# Designing a minibinder for a DUF721 protein

The target is a bacterial DUF721 domain-containing protein.

Target sequence: MQPLRQGDILKRLRHAGIAGPVQASLVLDAFRLYVRSEFPEVTADECEPLFVRGTVLVVRSTNPALMQRLRDQEADITDYINRACGGQVERLQFRAN

Starting binder: SSEIERRKIIFEKRMQRLKNVAKSSILSPKNKKKLMKIIRELIRDFRAEMEELEREEEEEENQ

Predicted complex (target, then binder):
Amino acid sequence: MQPLRQGDILKRLRHAGIAGPVQASLVLDAFRLYVRSEFPEVTADECEPLFVRGTVLVVRSTNPALMQRLRDQEADITDYINRACGGQVERLQFRAN
Amino acid sequence: SSEIERRKIIFEKRMQRLKNVAKSSILSPKNKKKLMKIIRELIRDFRAEMEELEREEEEEENQ
């Protein structure tokens, strides 16, 4: 009997054929949680993760100061996301819309 | 024990993240059903694991 780990969860999702969309959604949710915790004054309108393409998390933001702070924390953000949900996010990419 | 409680907290966080995905509109209805089935199976398996650990701790304490 072994403890359930995030890797075990991902294996079950793969066997059911839904790992891709579920993993993408988990990555977006982990990013939202990071921002809510580290930037509690930021609203969803100012910063919203859009999708993952390969190893790149694409984020919508209309706040230039926030974007620069997120770029400065990129390594911390990607580490948090990957530890939280077992993903392989390596970069953030920003766009206005 | 505090170890078992820590494992429960971690597992509950992981399950809540999956439940949030299941509530989203990103997944098709079919994939939401598959995800909810996996969540129920994970909860069942985790409960069985925790009950076994609690039983083992009780036996060790009584020896």

Nothing here has been tested at the bench: all structures and changes in binding are computed.

## Helix 1 and its target-facing side

What does R17F do to the starting design? In binder helix 1, R17 lies against target A84 and hydrogen-bonds to its backbone.

Result: The mutant underperforms in silico. F17 meets target L26 and L33 instead, while binder L42 and E49 lose contacts with target L4 and M1. This site may prefer a flexible, polar side chain to a rigid ring.

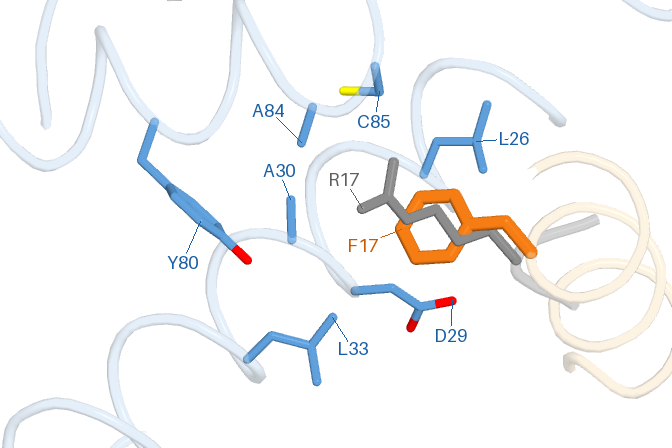
R17F near target L26, L33 and A84, with the old side chain gray, the new one orange and target residues blue. Throughout, dashed lines are the polar contacts of just the one model drawn; the text goes by what most predictions agree on, which may be fewer bonds.

How does M15F fare? Binder M15, also in helix 1, only grazes target I9.

Result: Predicted affinity decreases. F15 finds no lasting target contact, so the ring apparently adds bulk without adding interface.

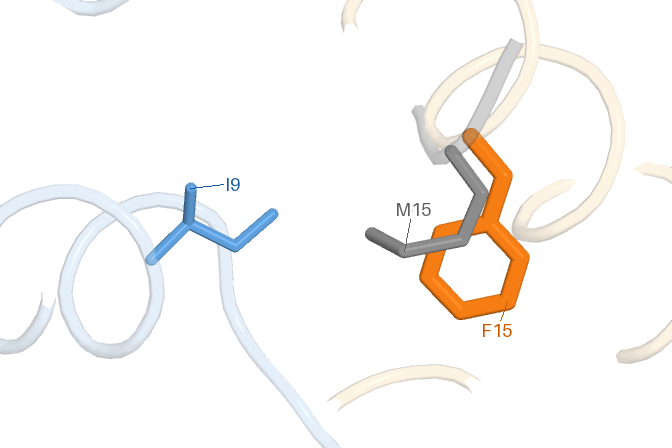
M15F beside target I9.

What follows from F11W? The helix 1 residue F11 rests on target L4.

Result: The prediction is about level with the starting design. W11 still covers target L4, although binder L42 no longer does. Either ring seems to serve here.

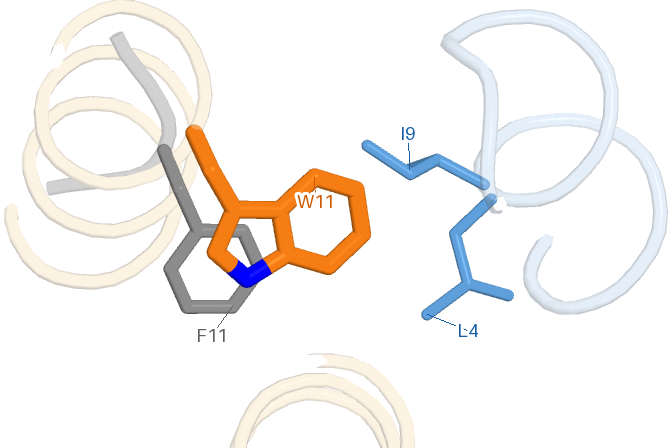
F11W with target L4 and I9.

What about R14E+V21F, both in helix 1? Binder R14 lies along target Q6 and I9, and V21 sits against target V22, S25 and L26.

Result: This is a large predicted loss, with no reliable placement on the target. Charge reversal at 14, crowding at 21 or both could be responsible.

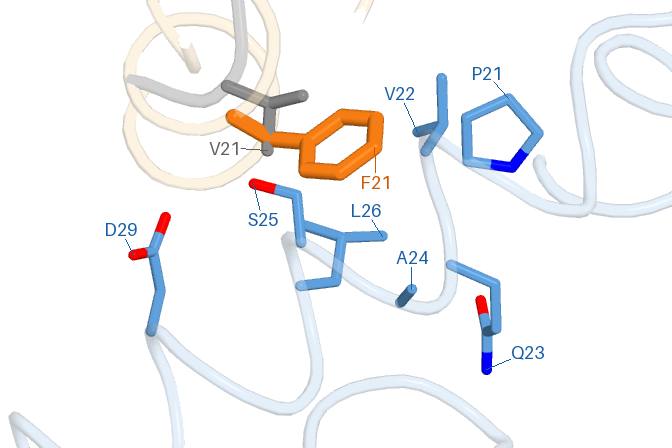
V21F overlaid on the earlier design's pose, near target V22, S25 and L26.

## The loop and its flanking helices

How does L27W+L42Y compare? Binder L27, in the loop, covers target P21 and V22; L42, in helix 2, contacts target L4, I9 and R12.

Result: It scores below the current lead, still the starting design. W27 additionally reaches target I18, but Y42 meets D8 and I9, giving up L4 and R12. Binder R14, V21 and K34 also shed contacts, suggesting that one or both rings disturb the fit.

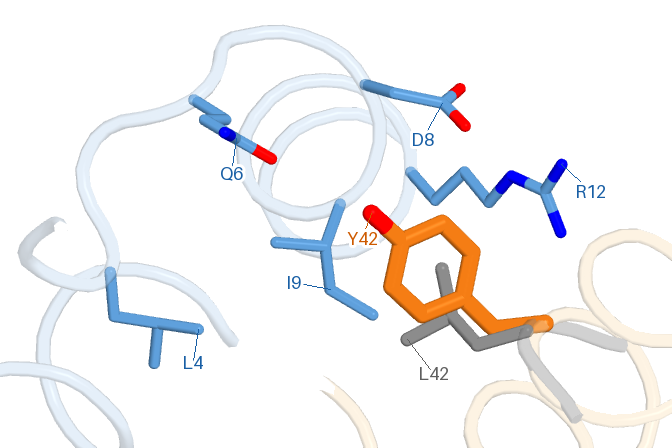
L42Y among target L4, D8, I9 and R12.

What happens with R17K? The change keeps the positive charge of the helix 1 arginine that hydrogen-bonds to the backbone of target A84.

Result: Predicted affinity increases, and this mutant becomes the current lead. K17 only brushes target L26 and A84, and binder L18 loosens from target L26. The contacts do not explain the gain.

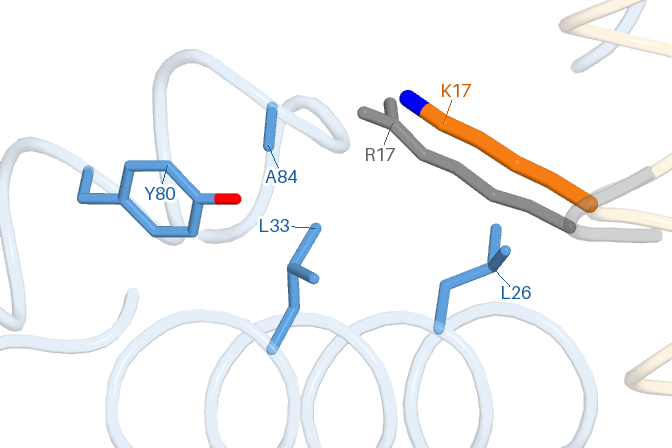
R17K near target L26 and A84.

Where does I10L+F11L+R14Y+K17R land? In the current lead's helix 1, I10 has no stable target contact, F11 skims target L4, R14 meets Q6 and I9, and K17 skims L26 and A84.

Result: It scores far below the current lead. Binder L10 stays free, L11 meets target L4, Y14 keeps Q6 and I9, and R17 regains the A84 hydrogen bond. Binder I26 loses target S25. Undoing R17K plausibly contributes, but these contacts hardly account for so large a drop.

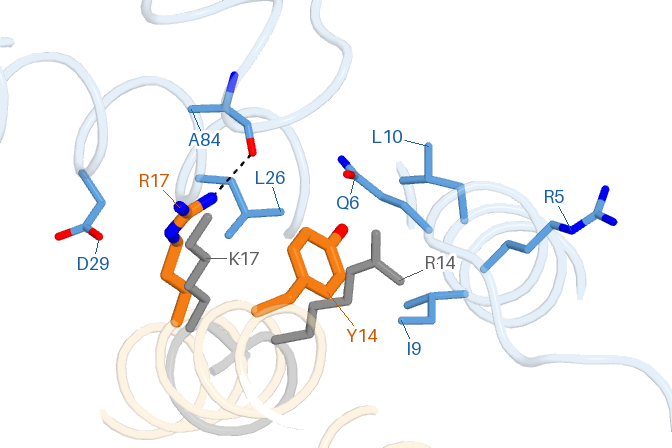
R14Y and K17R with target Q6, I9, L26 and A84.

What is the effect of L27A+E49L? The binder's loop residue L27 covers target P21 and V22, while E49 in helix 2 lightly touches target L4.

Result: Predicted affinity falls sharply, and the bound arrangement becomes uncertain. Alanine may be too short to cover that nonpolar patch, though E49L could share the blame.

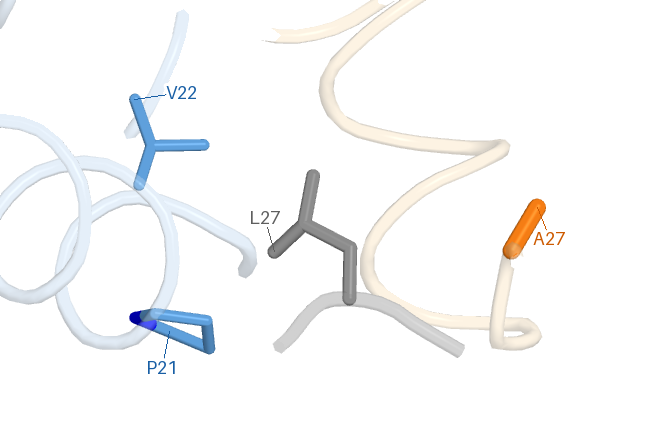
L27A overlaid on the earlier design's pose, beside target P21 and V22.

Does side-chain shape matter in L35I? Binder L35, in helix 2, lies against target I18 and V22.

Result: The mutant underperforms the current lead in silico. I35 keeps only target V22, and binder L27 loses its own contact with that residue. Branching nearer the backbone may fit this shared patch less well.

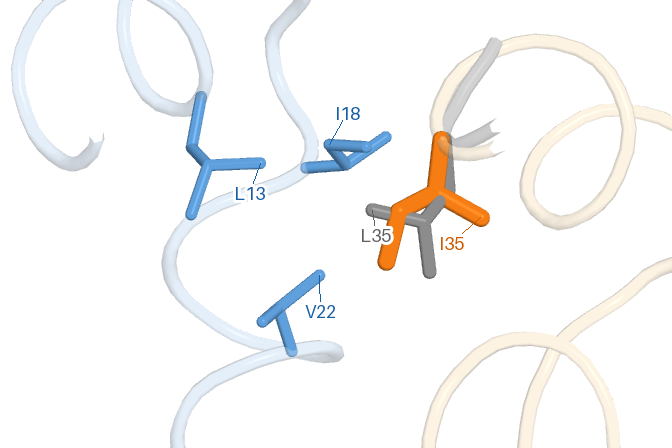
L35I with target L13, I18 and V22.

## Around the target's first helix

What comes of R14W+I26L? Binder R14 in helix 1 contacts target Q6 and I9, and I26 in the loop contacts target S25.

Result: A predicted gain makes this the current lead. W14 keeps both partners and adds target C85, while binder L26 keeps S25 and adds target L28. Broader nonpolar coverage probably helps, but neither change is isolated.

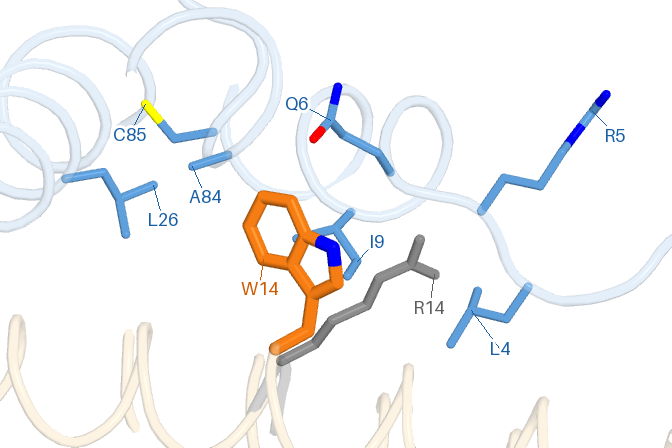
R14W among target Q6, I9 and C85.

How does I10T+K13G perform? Neither helix 1 residue has a persistent target contact.

Result: Predicted affinity is essentially unchanged, and the current lead stays. Binder T10 and G13 also remain clear of the target, which probably explains the tolerance.

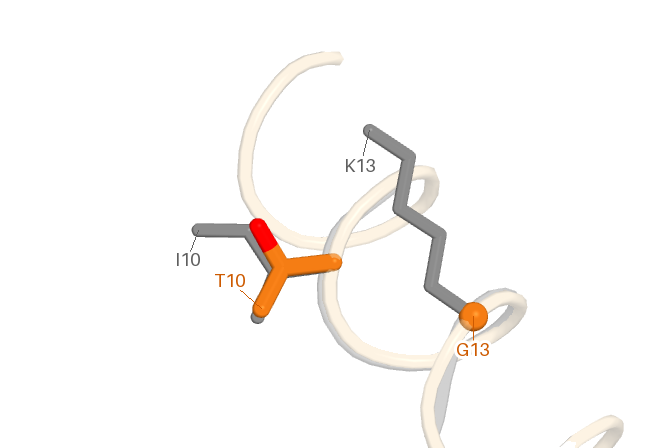
I10T and K13G, with no target residue near enough to draw.

What does W14R+N31Q+I38V+L42T do? Binder W14 contacts target Q6, I9 and C85. In helix 2, N31 meets target I18, I38 meets R12, L13 and I18, and L42 meets L4, I9 and R12.

Result: It scores about even with the current lead and is not kept. Binder R14 and T42 make only light contacts, Q31 retains target I18, and V38 retains L13. Other contacts slip, but binder M15 settles against target I9 and S24 hydrogen-bonds to target S25, perhaps compensating. Neither W14 nor L42 appears indispensable.

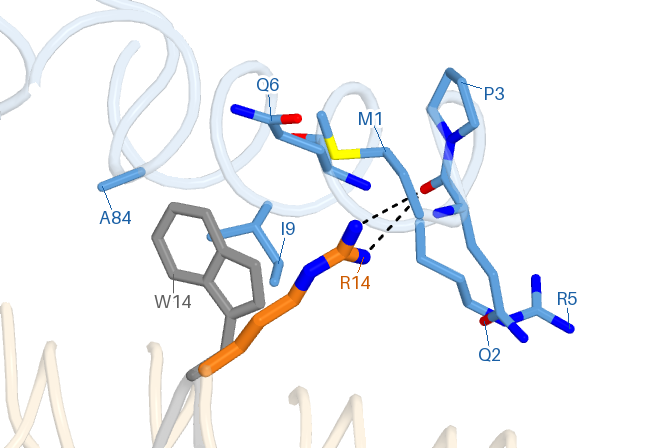
W14R near target R5, Q6 and I9.

And E41S? Binder E41, in helix 2, makes glancing contact with target R12.

Result: There is no clear predicted change, so the current lead stands. S41 hydrogen-bonds to target R12, possibly just replacing the attraction of the lost negative charge.

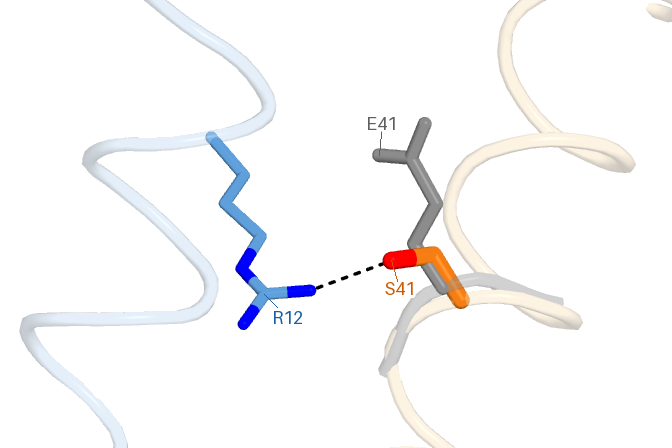
E41S beside target R12.

## Binder position 18 and its surroundings

How does the interface respond to L18R? In the current lead, this helix 1 leucine lightly touches target I9, V22 and L26.

Result: The predicted loss is large, and no dependable bound pose emerges. The likely cause is a charge placed among nonpolar side chains, where it has no partner.

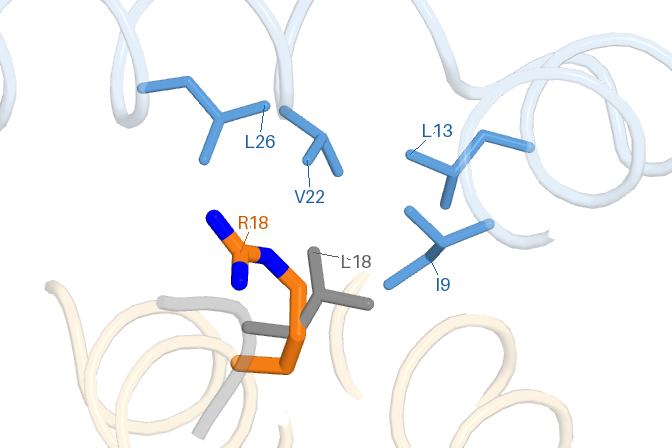
L18R among target I9, L13, V22 and L26.

What about L18P+S24Q? Binder L18 borders that same nonpolar patch, and S24 in the loop grazes target S25.

Result: The mutant heavily underperforms in silico. P18 only skims target I9, and Q24 has no lasting partner. Binder W14 trades target C85 for L4 and R5, and L27 loses target V22. Proline may distort helix 1, although its effect is not separated from S24Q.

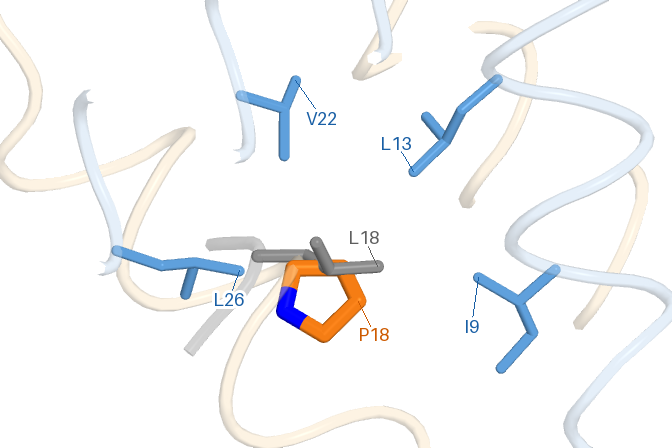
L18P with target I9, L13, V22 and L26.

How does R7D+M15L+L18Q+L27V compare? In helix 1, R7 contacts target P3, M15 brushes I9, and L18 brushes I9, V22 and L26. The loop's L27 covers target P21 and V22.

Result: It scores far below the current lead and cannot be placed with confidence. A polar residue at 18 and a shorter one at 27 echo earlier losses, but any of the four changes could contribute.

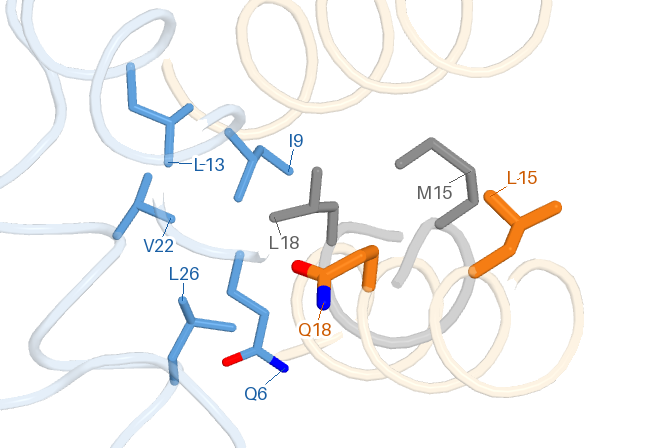
L18Q and M15L near target I9, V22 and L26.

## Both helices around target I18 and V22

What follows from I10T+V21A+N31Q+I38V? In helix 1, I10 has no steady partner and V21 contacts target V22, S25 and L26. In helix 2, N31 meets target I18 and I38 meets R12, L13 and I18.

Result: The mutant outperforms the current lead in silico and replaces it. Binder T10 stays free, Q31 keeps target I18, and A21 and V38 touch the target only lightly. Binder L26 gains target A24, while K34 loses its hydrogen bond to the target A16 backbone. Smaller side chains may let the loop settle better. V21A is the only change absent from the earlier neutral mutants, which is suggestive but does not isolate it.

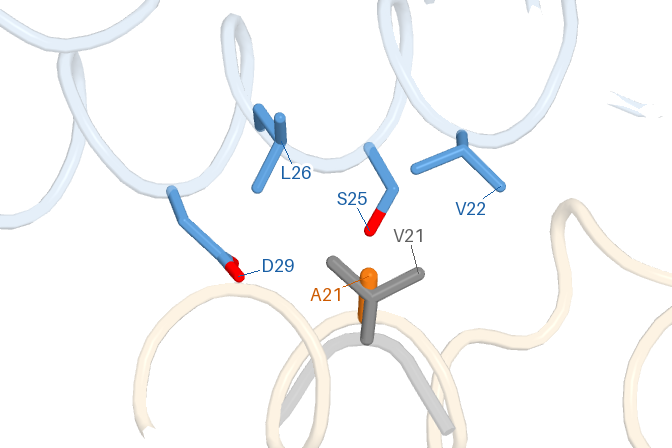
V21A near target V22, S25, L26 and D29.

What does F11Y+K34R+L35I+E49L bring? Binder F11 in helix 1 contacts target L4. In helix 2, K34 meets target I18, L35 meets I18 and V22, and E49 meets M1 and P3 while hydrogen-bonding to the L4 backbone.

Result: Predicted affinity decreases. Binder Y11, R34 and I35 keep their partners, and R34 adds a hydrogen bond to the target A16 backbone. L49 touches only target L4, without the hydrogen bond. Despite new contacts to target R5, binder W14 loses C85, K17 loses a hydrogen bond to A84, and L27 loses V22. L35I, already unfavorable alone, and E49L are plausible causes.

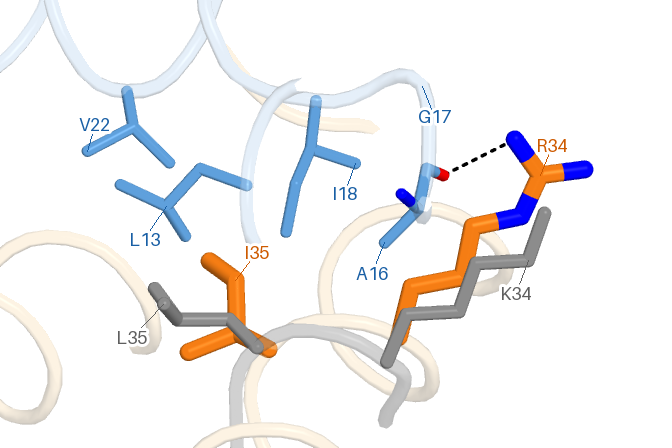
L35I and K34R with target A16, I18 and V22.

## What the target wants

The best design carries I10T+R14W+R17K+V21A+I26L+N31Q+I38V and scores far above the start, with a confidently predicted interface.

Final binder: SSEIERRKITFEKWMQKLKNAAKSSLLSPKQKKKLMKVIRELIRDFRAEMEELEREEEEEENQ

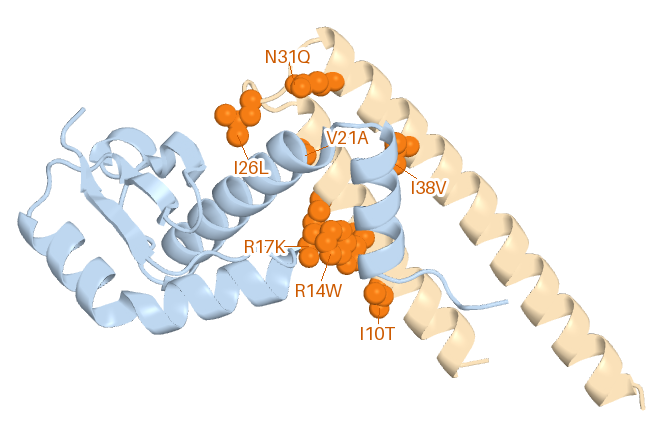
The final complex, with the target pale blue, the binder pale orange and side chains that differ from the start as orange spheres.

The predictions favor nonpolar coverage of target I18, P21 and V22 by leucines at binder 27 and 35, with Q31 and K34 alongside. Binder L18 appears important despite its light contacts. The best design also pairs a small A21 with a loop leucine at 26 that reaches target A24, S25 and L28.

Toward the target's N-terminus, binder F11, L42 and F46 surround target L4, and R7 meets P3. Tryptophan is tolerated at 11, while W14 spans target Q6, I9 and C85, though its individual benefit is unproven. Polar contacts come from binder D45, salt-bridged to target R12, E49 at the L4 backbone, and K17 at the A84 backbone. At 17, lysine is favored over arginine, and arginine over phenylalanine.

The predictions argue against arginine at binder 18, phenylalanine at 15 and isoleucine at 35. On evidence from combined changes only, they also discourage proline or glutamine at 18, a shorter side chain at 27, bulk at 21, glutamate at 14 and leucine at 49.